# Nanobody substitutions against an eL8/eL30/eS12/Gadd45 domain protein

The target is a ribosomal protein eL8/eL30/eS12/Gadd45 domain-containing protein from Bacillota.

Target sequence: MSLESLRTARKTVGAKQTLKAMKRNEVSAIYLAKDSDEAVVRPLADCAAQADIVVDSTYTMEELGEACRIKVKAAAVGLLK

Starting nanobody (VHH), numbered sequentially rather than by an antibody scheme: QVQLQESGGGLVQPGGSLRLSCAASGFTFSDSFMYWVRQAPEKGLEWVSTIFDKEAWAYYKDSVKGRFTVSRDNAKNTLYLQMNSLKPEDAAQYYCATGEESGPALAYRGQGTQVTVSS

All structures and outcomes here are computed predictions, and none has been confirmed by experiment.

## CDR3 and the target's loops

The binder's Ser102, in CDR3, rests against Val72 in a target loop. Does S102T damage predicted binding?

It doesn't; modelled binding is stable, and the starting design remains the current lead. Thr102 only grazes the target's Val13, Gly14, Val72 and Lys73, while the binder's Ala105 loses its contact with target Val40. One extra methyl group is probably too little to cover this patch.

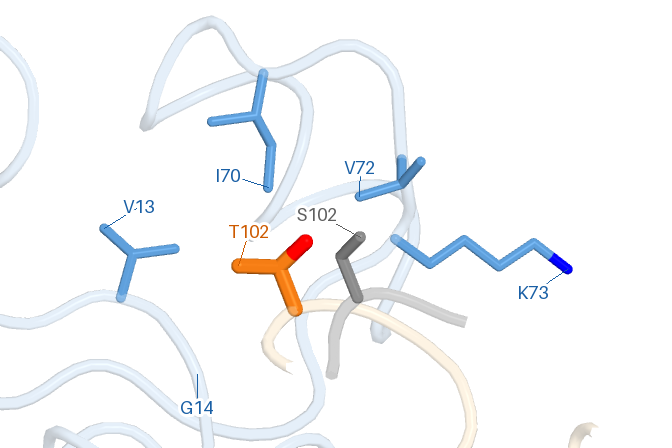
S102T is shown with the old side chain in gray, the new one in orange, and target Val13, Gly14, Val72 and Lys73 in blue. Throughout, dashed lines are the polar contacts of just the one model drawn; only those that persist from model to model count as bonds in the text.

## Around the target's helices

In CDR2, the binder's Thr50 hydrogen-bonds to the backbone of target Ala39 and lies against target Pro43. Would T50D disrupt binding in the model?

Yes, predicted binding is severely disrupted, and the substitution is dropped. The variant cannot be placed reliably on the target, so its contacts are unknown. Aspartate would remove the hydroxyl donor and bring a charge beside a proline ring, probably with little to repay the cost of shedding water.

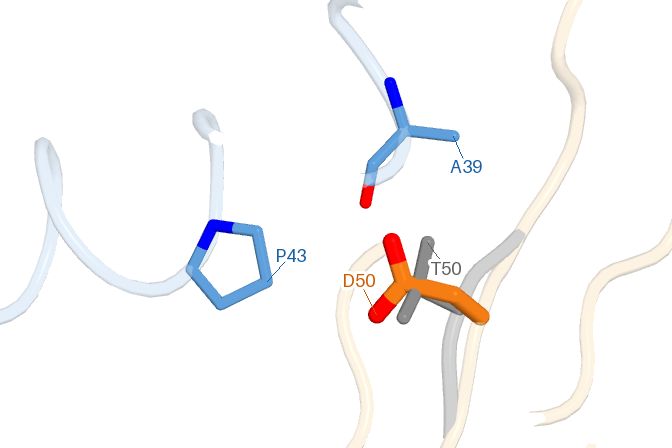
T50D is laid onto the earlier design's pose, beside target Ala39 and Pro43.

T50L/A105F changes the same threonine along with the binder's Ala105, a CDR3 residue touching target Val40. Does the pair make a better or a worse binder?

A worse one, by prediction, so the current lead stays. No dependable binding geometry emerges. Leucine cannot make threonine's side-chain hydrogen bond, and phenylalanine needs much more room than alanine, but this step alone cannot divide the blame.

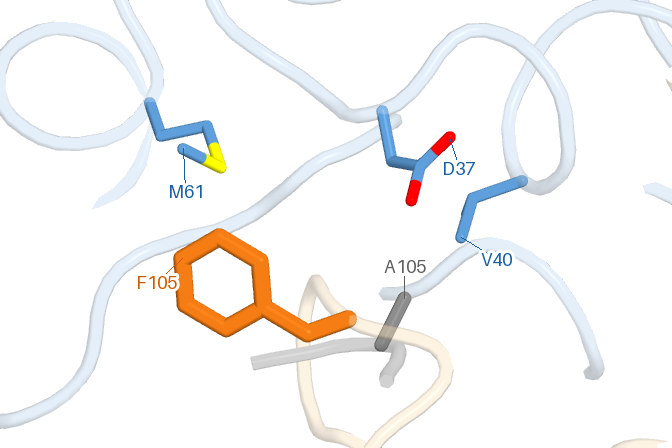
A105F is shown with target Asp37, Val40 and Met61.

The binder's Phe52, in CDR2, lies across Lys16, Leu19 and Lys20 of a target helix, while its Ala105 meets target Val40. If we introduce F52H/A105Y, should we expect the binder to improve?

No, expect a decline; neither substitution is kept. The modelled placement is too uncertain to supply contacts. Histidine, smaller and more polar than phenylalanine, may cover the leucine and the lysines' hydrocarbon stems less well, or tyrosine may fit poorly at binder position 105.

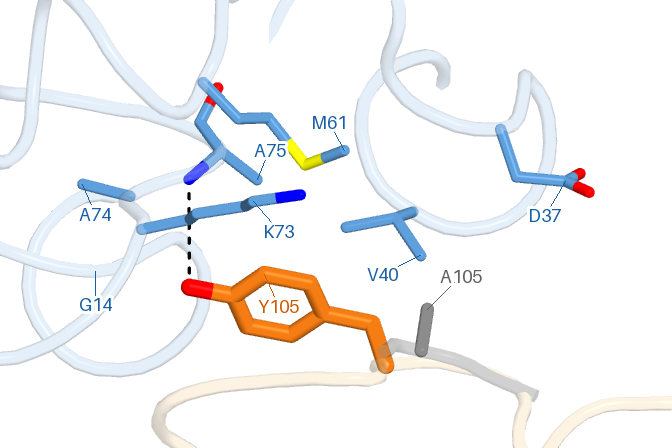
A105Y is shown among target residues including Gly14, Asp37, Val40 and Met61.

The binder's Tyr35, in CDR1, sits against target Ala39, and its Leu106, in CDR3, just brushes target Asp37. Does Y35Q/L106I damage binding to the target?

It does; predicted binding suffers badly, and the current lead is unchanged. The model settles on no trustworthy arrangement. Trading an aromatic ring for a flexible amide is the larger chemical change and so the likelier cause, although isoleucine's branching near the backbone could also disturb CDR3.

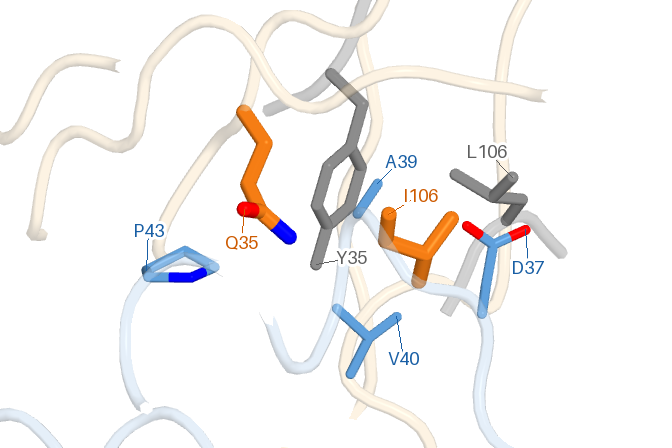
Y35Q/L106I is shown with target Asp37, Ala39, Val40 and Pro43.

Within the binder's CDR2, Thr50 engages target Ala39 and Pro43, and Phe52 covers target Lys16, Leu19 and Lys20. Would T50Y/F52D disrupt binding?

Yes, computed binding falls steeply, and the pair is set aside. With the placement again unreliable, only chemistry offers a reason. Tyrosine keeps a hydroxyl but probably holds it too far out to replace threonine's. Aspartate might attract the target's lysines, yet it gives up the nonpolar cover for target Leu19.

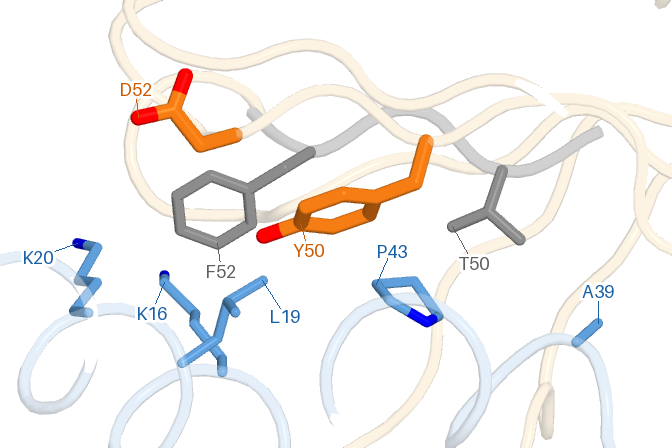
T50Y/F52D is shown with target Lys16, Leu19, Lys20, Ala39 and Pro43.

Now take T50L alone, replacing the binder threonine that meets target Ala39 and Pro43. Is the result a better or a worse binder?

The prediction is a worse binder, so Thr50 stays. Although no contacts can be read with confidence, this step shows that T50L is harmful in the model even without A105F. Both leucine and aspartate fall short here, suggesting that the site suits a compact hydrogen-bond donor.

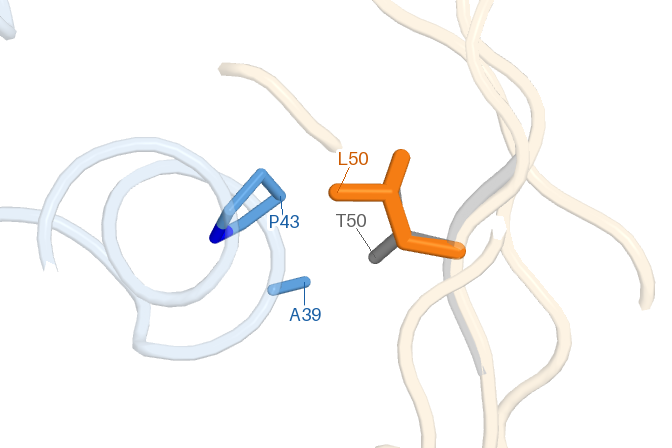
T50L is overlaid on the earlier design's pose, next to target Ala39 and Pro43.

The binder's Trp57, also in CDR2, leans on target Leu19 and Lys23. If we introduce W57D, should we expect an improvement?

No, expect no meaningful change, and the current lead keeps its tryptophan. Asp57 touches target Lys23 and forms a salt bridge with it, while the binder's Phe33 trades target Leu19 for Ala15. The charge pair plausibly offsets the lost nonpolar contact, letting two very different side chains serve about equally well.

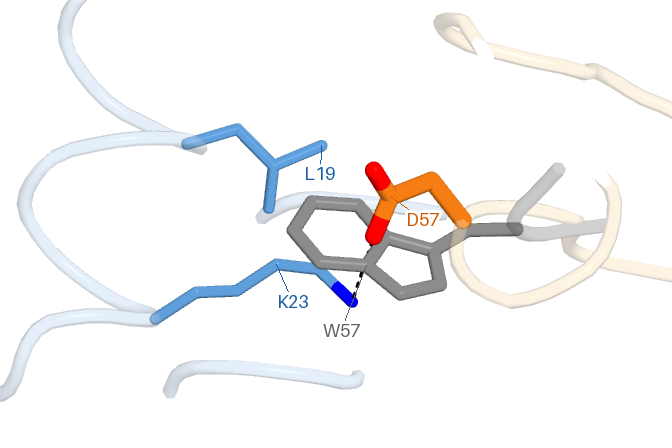
W57D is shown with target Leu19 and Lys23.

## CDR3 between target Val72 and Asp37

The binder's Ser102 touches target Val72, and its Ala105 touches target Val40. Does S102F/A105P damage binding?

It doesn't; predicted binding improves, and this variant becomes the current lead. Phe102 spans the target's Val13, Gly14 and Val72, and Pro105 reaches target Asp37 as well as Val40. The aromatic ring seems to cover the patch that threonine only grazed, helped by glycine's lack of a side chain. Proline may also stiffen CDR3. Since the substitutions arrive together, neither can claim the gain alone.

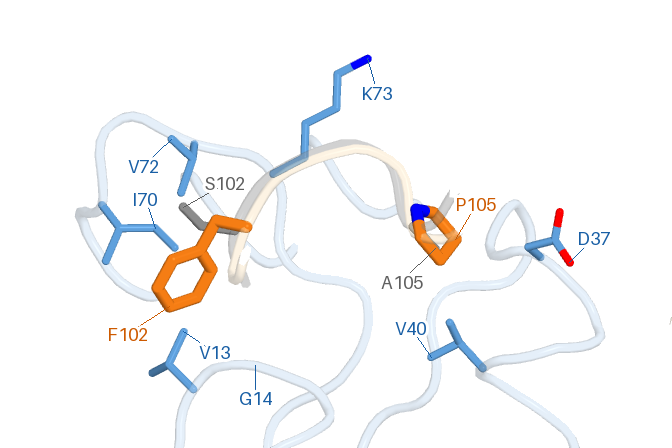
S102F/A105P is shown with target residues including Val13, Gly14, Asp37, Val40 and Val72.

The binder's Phe102 now covers target Val13, Gly14 and Val72, while its Leu106 skims target Asp37 and Ala39. Would F102L/L106K disrupt binding?

Yes, modelled binding weakens, and the pair is not kept. Leu102 meets target Val72 and Ala74, and Lys106 finds no lasting partner despite the nearby aspartate. The whole binder shifts: its Phe33 leaves target Lys16 and Leu19 for Val40, its Phe52 leaves target Lys20 and gains Pro43, and its Asp53 gains a salt bridge with target Lys16. Losing the ring or adding an unpaired charge could each unsettle the fit.

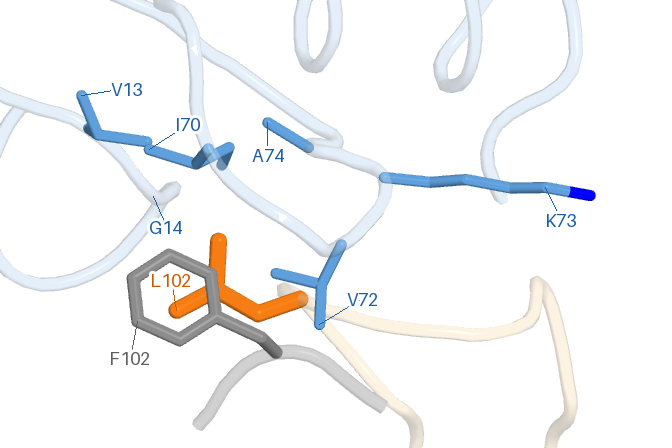
F102L is shown with target residues including Val13, Gly14, Val72 and Ala74.

F102L/P105F replaces that same phenylalanine and the binder's Pro105, which rests on target Asp37 and Val40. Does this give a better or a worse binder?

A worse one in the model, so the current lead stands. Leu102 keeps target Val13 and Val72 but misses Gly14, and Phe105 touches the same residues as proline. The binder's Glu101 gains contact with target Lys16, while its Trp57 loses target Leu19. Both declines with Leu102 suggest that a broad, flat ring fits better, though losing proline's rigidity may matter here too.

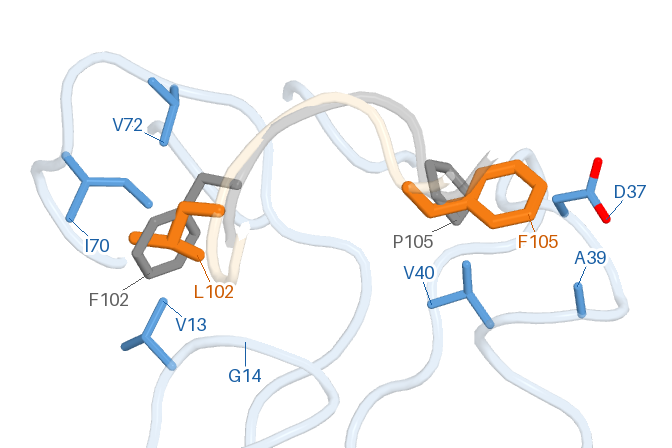
F102L/P105F is shown with target residues including Val13, Gly14, Asp37, Val40 and Val72.

## CDR1 and its neighbors

In the current lead, Tyr35 contacts target Ala39 and Val40, and Thr50 still bonds to the target's Ala39 backbone and touches its Pro43. If we introduce Y35G/T50V, should the binder improve?

No, expect a large decline, and both original residues stay. Neither Gly35 nor Val50 holds a steady contact with the target. The binder's Phe52 also loses target Lys20, and its Pro105 loses target Asp37. Glycine removes the ring entirely, and valine copies threonine's shape without its hydroxyl, so the pair probably strips away the hold around target Ala39.

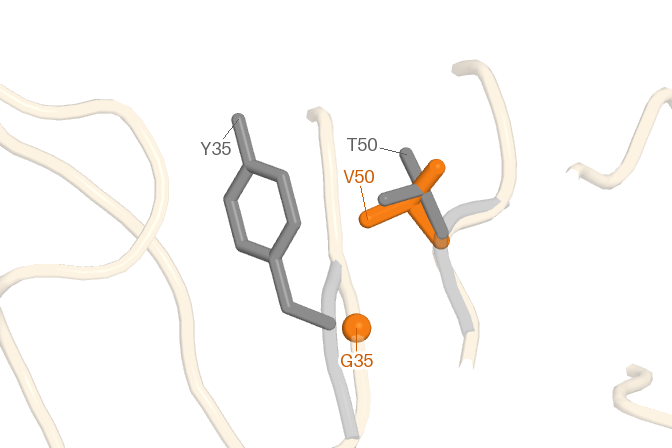
Y35G/T50V is shown with the old binder laid onto the new pose and no target residue within drawing range.

Y35H/F102E replaces the binder's tyrosine beside target Ala39 and Val40 and its phenylalanine over target Val13, Gly14 and Val72. Does it damage binding?

It does; predicted binding suffers greatly, and the current lead is retained. His35 makes only glancing contact with target Ala39, and Glu102 keeps only target Val72. The binder's Thr50, though unchanged, loses its hydrogen bond. Tyr35 may help position that bond, and a carboxylate probably suits the valine patch poorly, but the two effects cannot be separated.

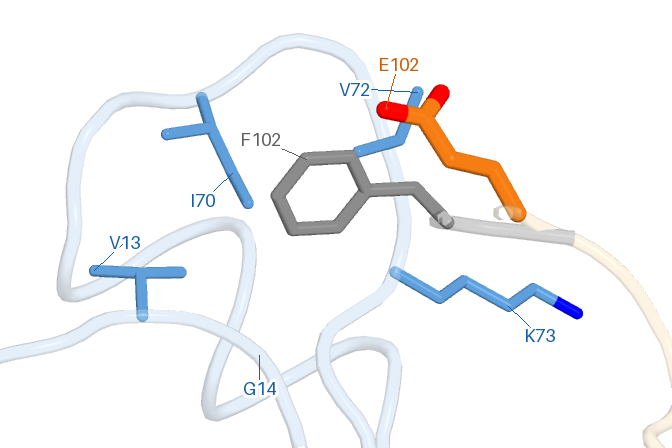
F102E is shown with target Val13, Gly14, Ile70, Val72 and Lys73.

The binder's Phe33, in CDR1, presently touches target Ala15, Lys16 and Leu19, and its Phe52 touches target Lys16 and Lys20. Would F33V/F52Y disrupt binding?

No, it enhances predicted binding, and both substitutions join the current lead. Val33 touches only target Lys16, while Tyr52 reaches target Lys16, Leu19 and Pro43. The binder's Asp53 gains a salt bridge with target Lys16, and its Tyr59 trades target Asp46 for Leu19. The smaller valine may leave room for Tyr52 to settle between the two target helices, although neither substitution is tested alone.

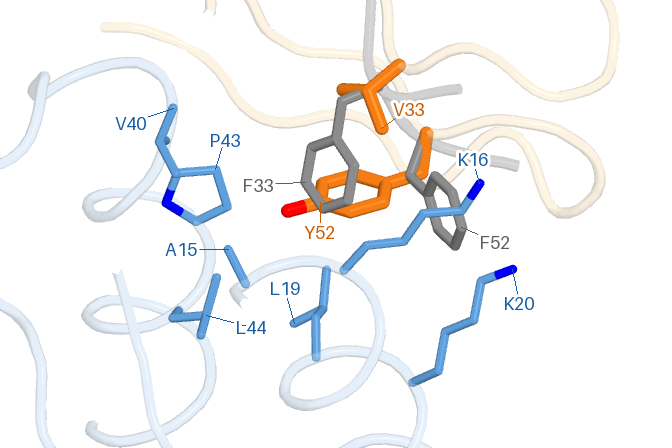
F33V/F52Y is shown with target residues including Ala15, Lys16, Leu19, Lys20 and Pro43.

## The flanks of CDR3 and CDR2

The binder's Leu106 lies in light contact with Asp37, in a target loop. Does L106Y make a better or a worse binder?

A far better one by prediction, and it becomes the current lead. Tyr106 hydrogen-bonds to target Asp37 and lies against both that residue and target Ala39. This gain belongs to a single substitution. Tyrosine probably works by combining a rigid packing surface with a hydrogen-bond donor, a pairing that leucine, isoleucine and lysine all lack.

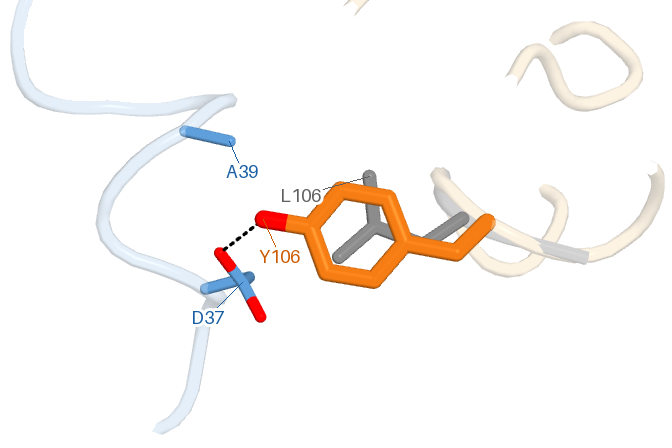
L106Y is shown with target Asp37 and Ala39.

The binder's Tyr59, in CDR2, now contacts target Leu19 and Pro43 and hydrogen-bonds to target Lys23. If we introduce Y59V, should we expect an improvement?

No, expect a sharp decline, so Tyr59 stays. Val59 touches target Arg42 and Pro43 but reaches neither Leu19 nor Lys23. Valine has no hydroxyl and appears too short to link the two target helices as tyrosine does.

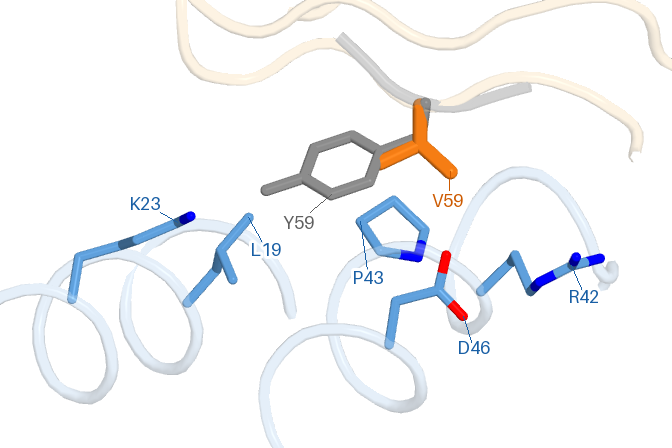
Y59V is shown with target Leu19, Lys23, Arg42, Pro43 and Asp46.

The binder's Glu100, in CDR3, has no persistent contact with the target. Does E100D damage binding?

It doesn't; computed binding holds steady, and the current lead keeps Glu100. Asp100 likewise finds no regular partner on the target. Shortening such a side chain while preserving its charge probably changes little at the interface.

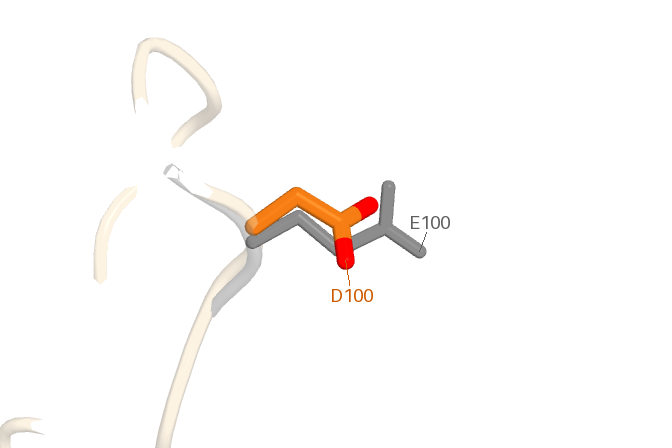
E100D is shown with no target residue near enough to be drawn.

## The whole interface

The best design carries F33V/F52Y/S102F/A105P/L106Y. Its predicted binding is far better than that of the starting nanobody, and its interface is modelled with confidence.

Its sequence: QVQLQESGGGLVQPGGSLRLSCAASGFTFSDSVMYWVRQAPEKGLEWVSTIYDKEAWAYYKDSVKGRFTVSRDNAKNTLYLQMNSLKPEDAAQYYCATGEEFGPPYAYRGQGTQVTVSS

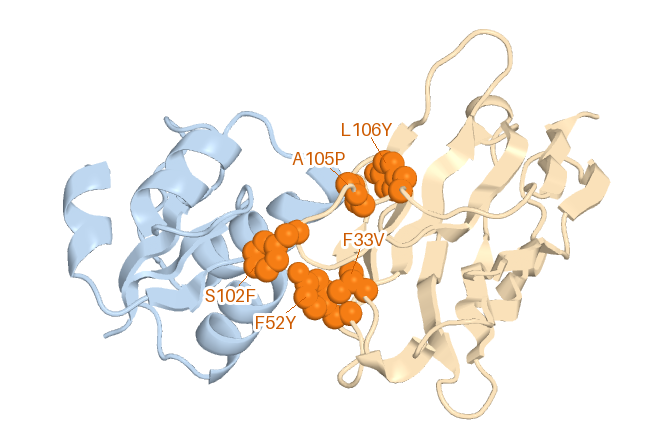
The whole final complex is shown with the target in pale blue, the binder in pale orange, and side chains that differ from the start as orange spheres.

Around target Ala39 and Pro43, the predictions favor a small hydrogen-bonding residue at binder position 50, as threonine provides. They also appear to favor the binder's Tyr35, though it is replaced only in paired steps. Across the target's helices, they favor tyrosine at binder position 59, and Tyr52 together with the small Val33.

In the binder's CDR3, they favor Tyr106, whose ring and hydroxyl meet target Asp37. They also favor Phe102 over target Val13, Gly14 and Val72, paired with the binder's Pro105 against target Asp37 and Val40. Binder position 57 tolerates tryptophan or aspartate, and position 100 tolerates either acidic residue.

Other modelled contacts go untested. The binder's Trp47 lies against target Glu38, Ala39 and Arg42, and its Asp31 makes a backbone hydrogen bond to target Lys16. Salt bridges join binder Asp53 to target Lys16 and Lys20, binder Lys61 to target Glu38, and binder Asp62 to target Arg42.

The predictions argue most directly against aspartate or leucine at binder position 50 and valine at 59. Less certainly, since the evidence comes from pairs, they disfavor shrinking the binder's Tyr35 or placing histidine or aspartate at 52, leucine or glutamate at 102, a large aromatic residue at 105, or lysine at 106.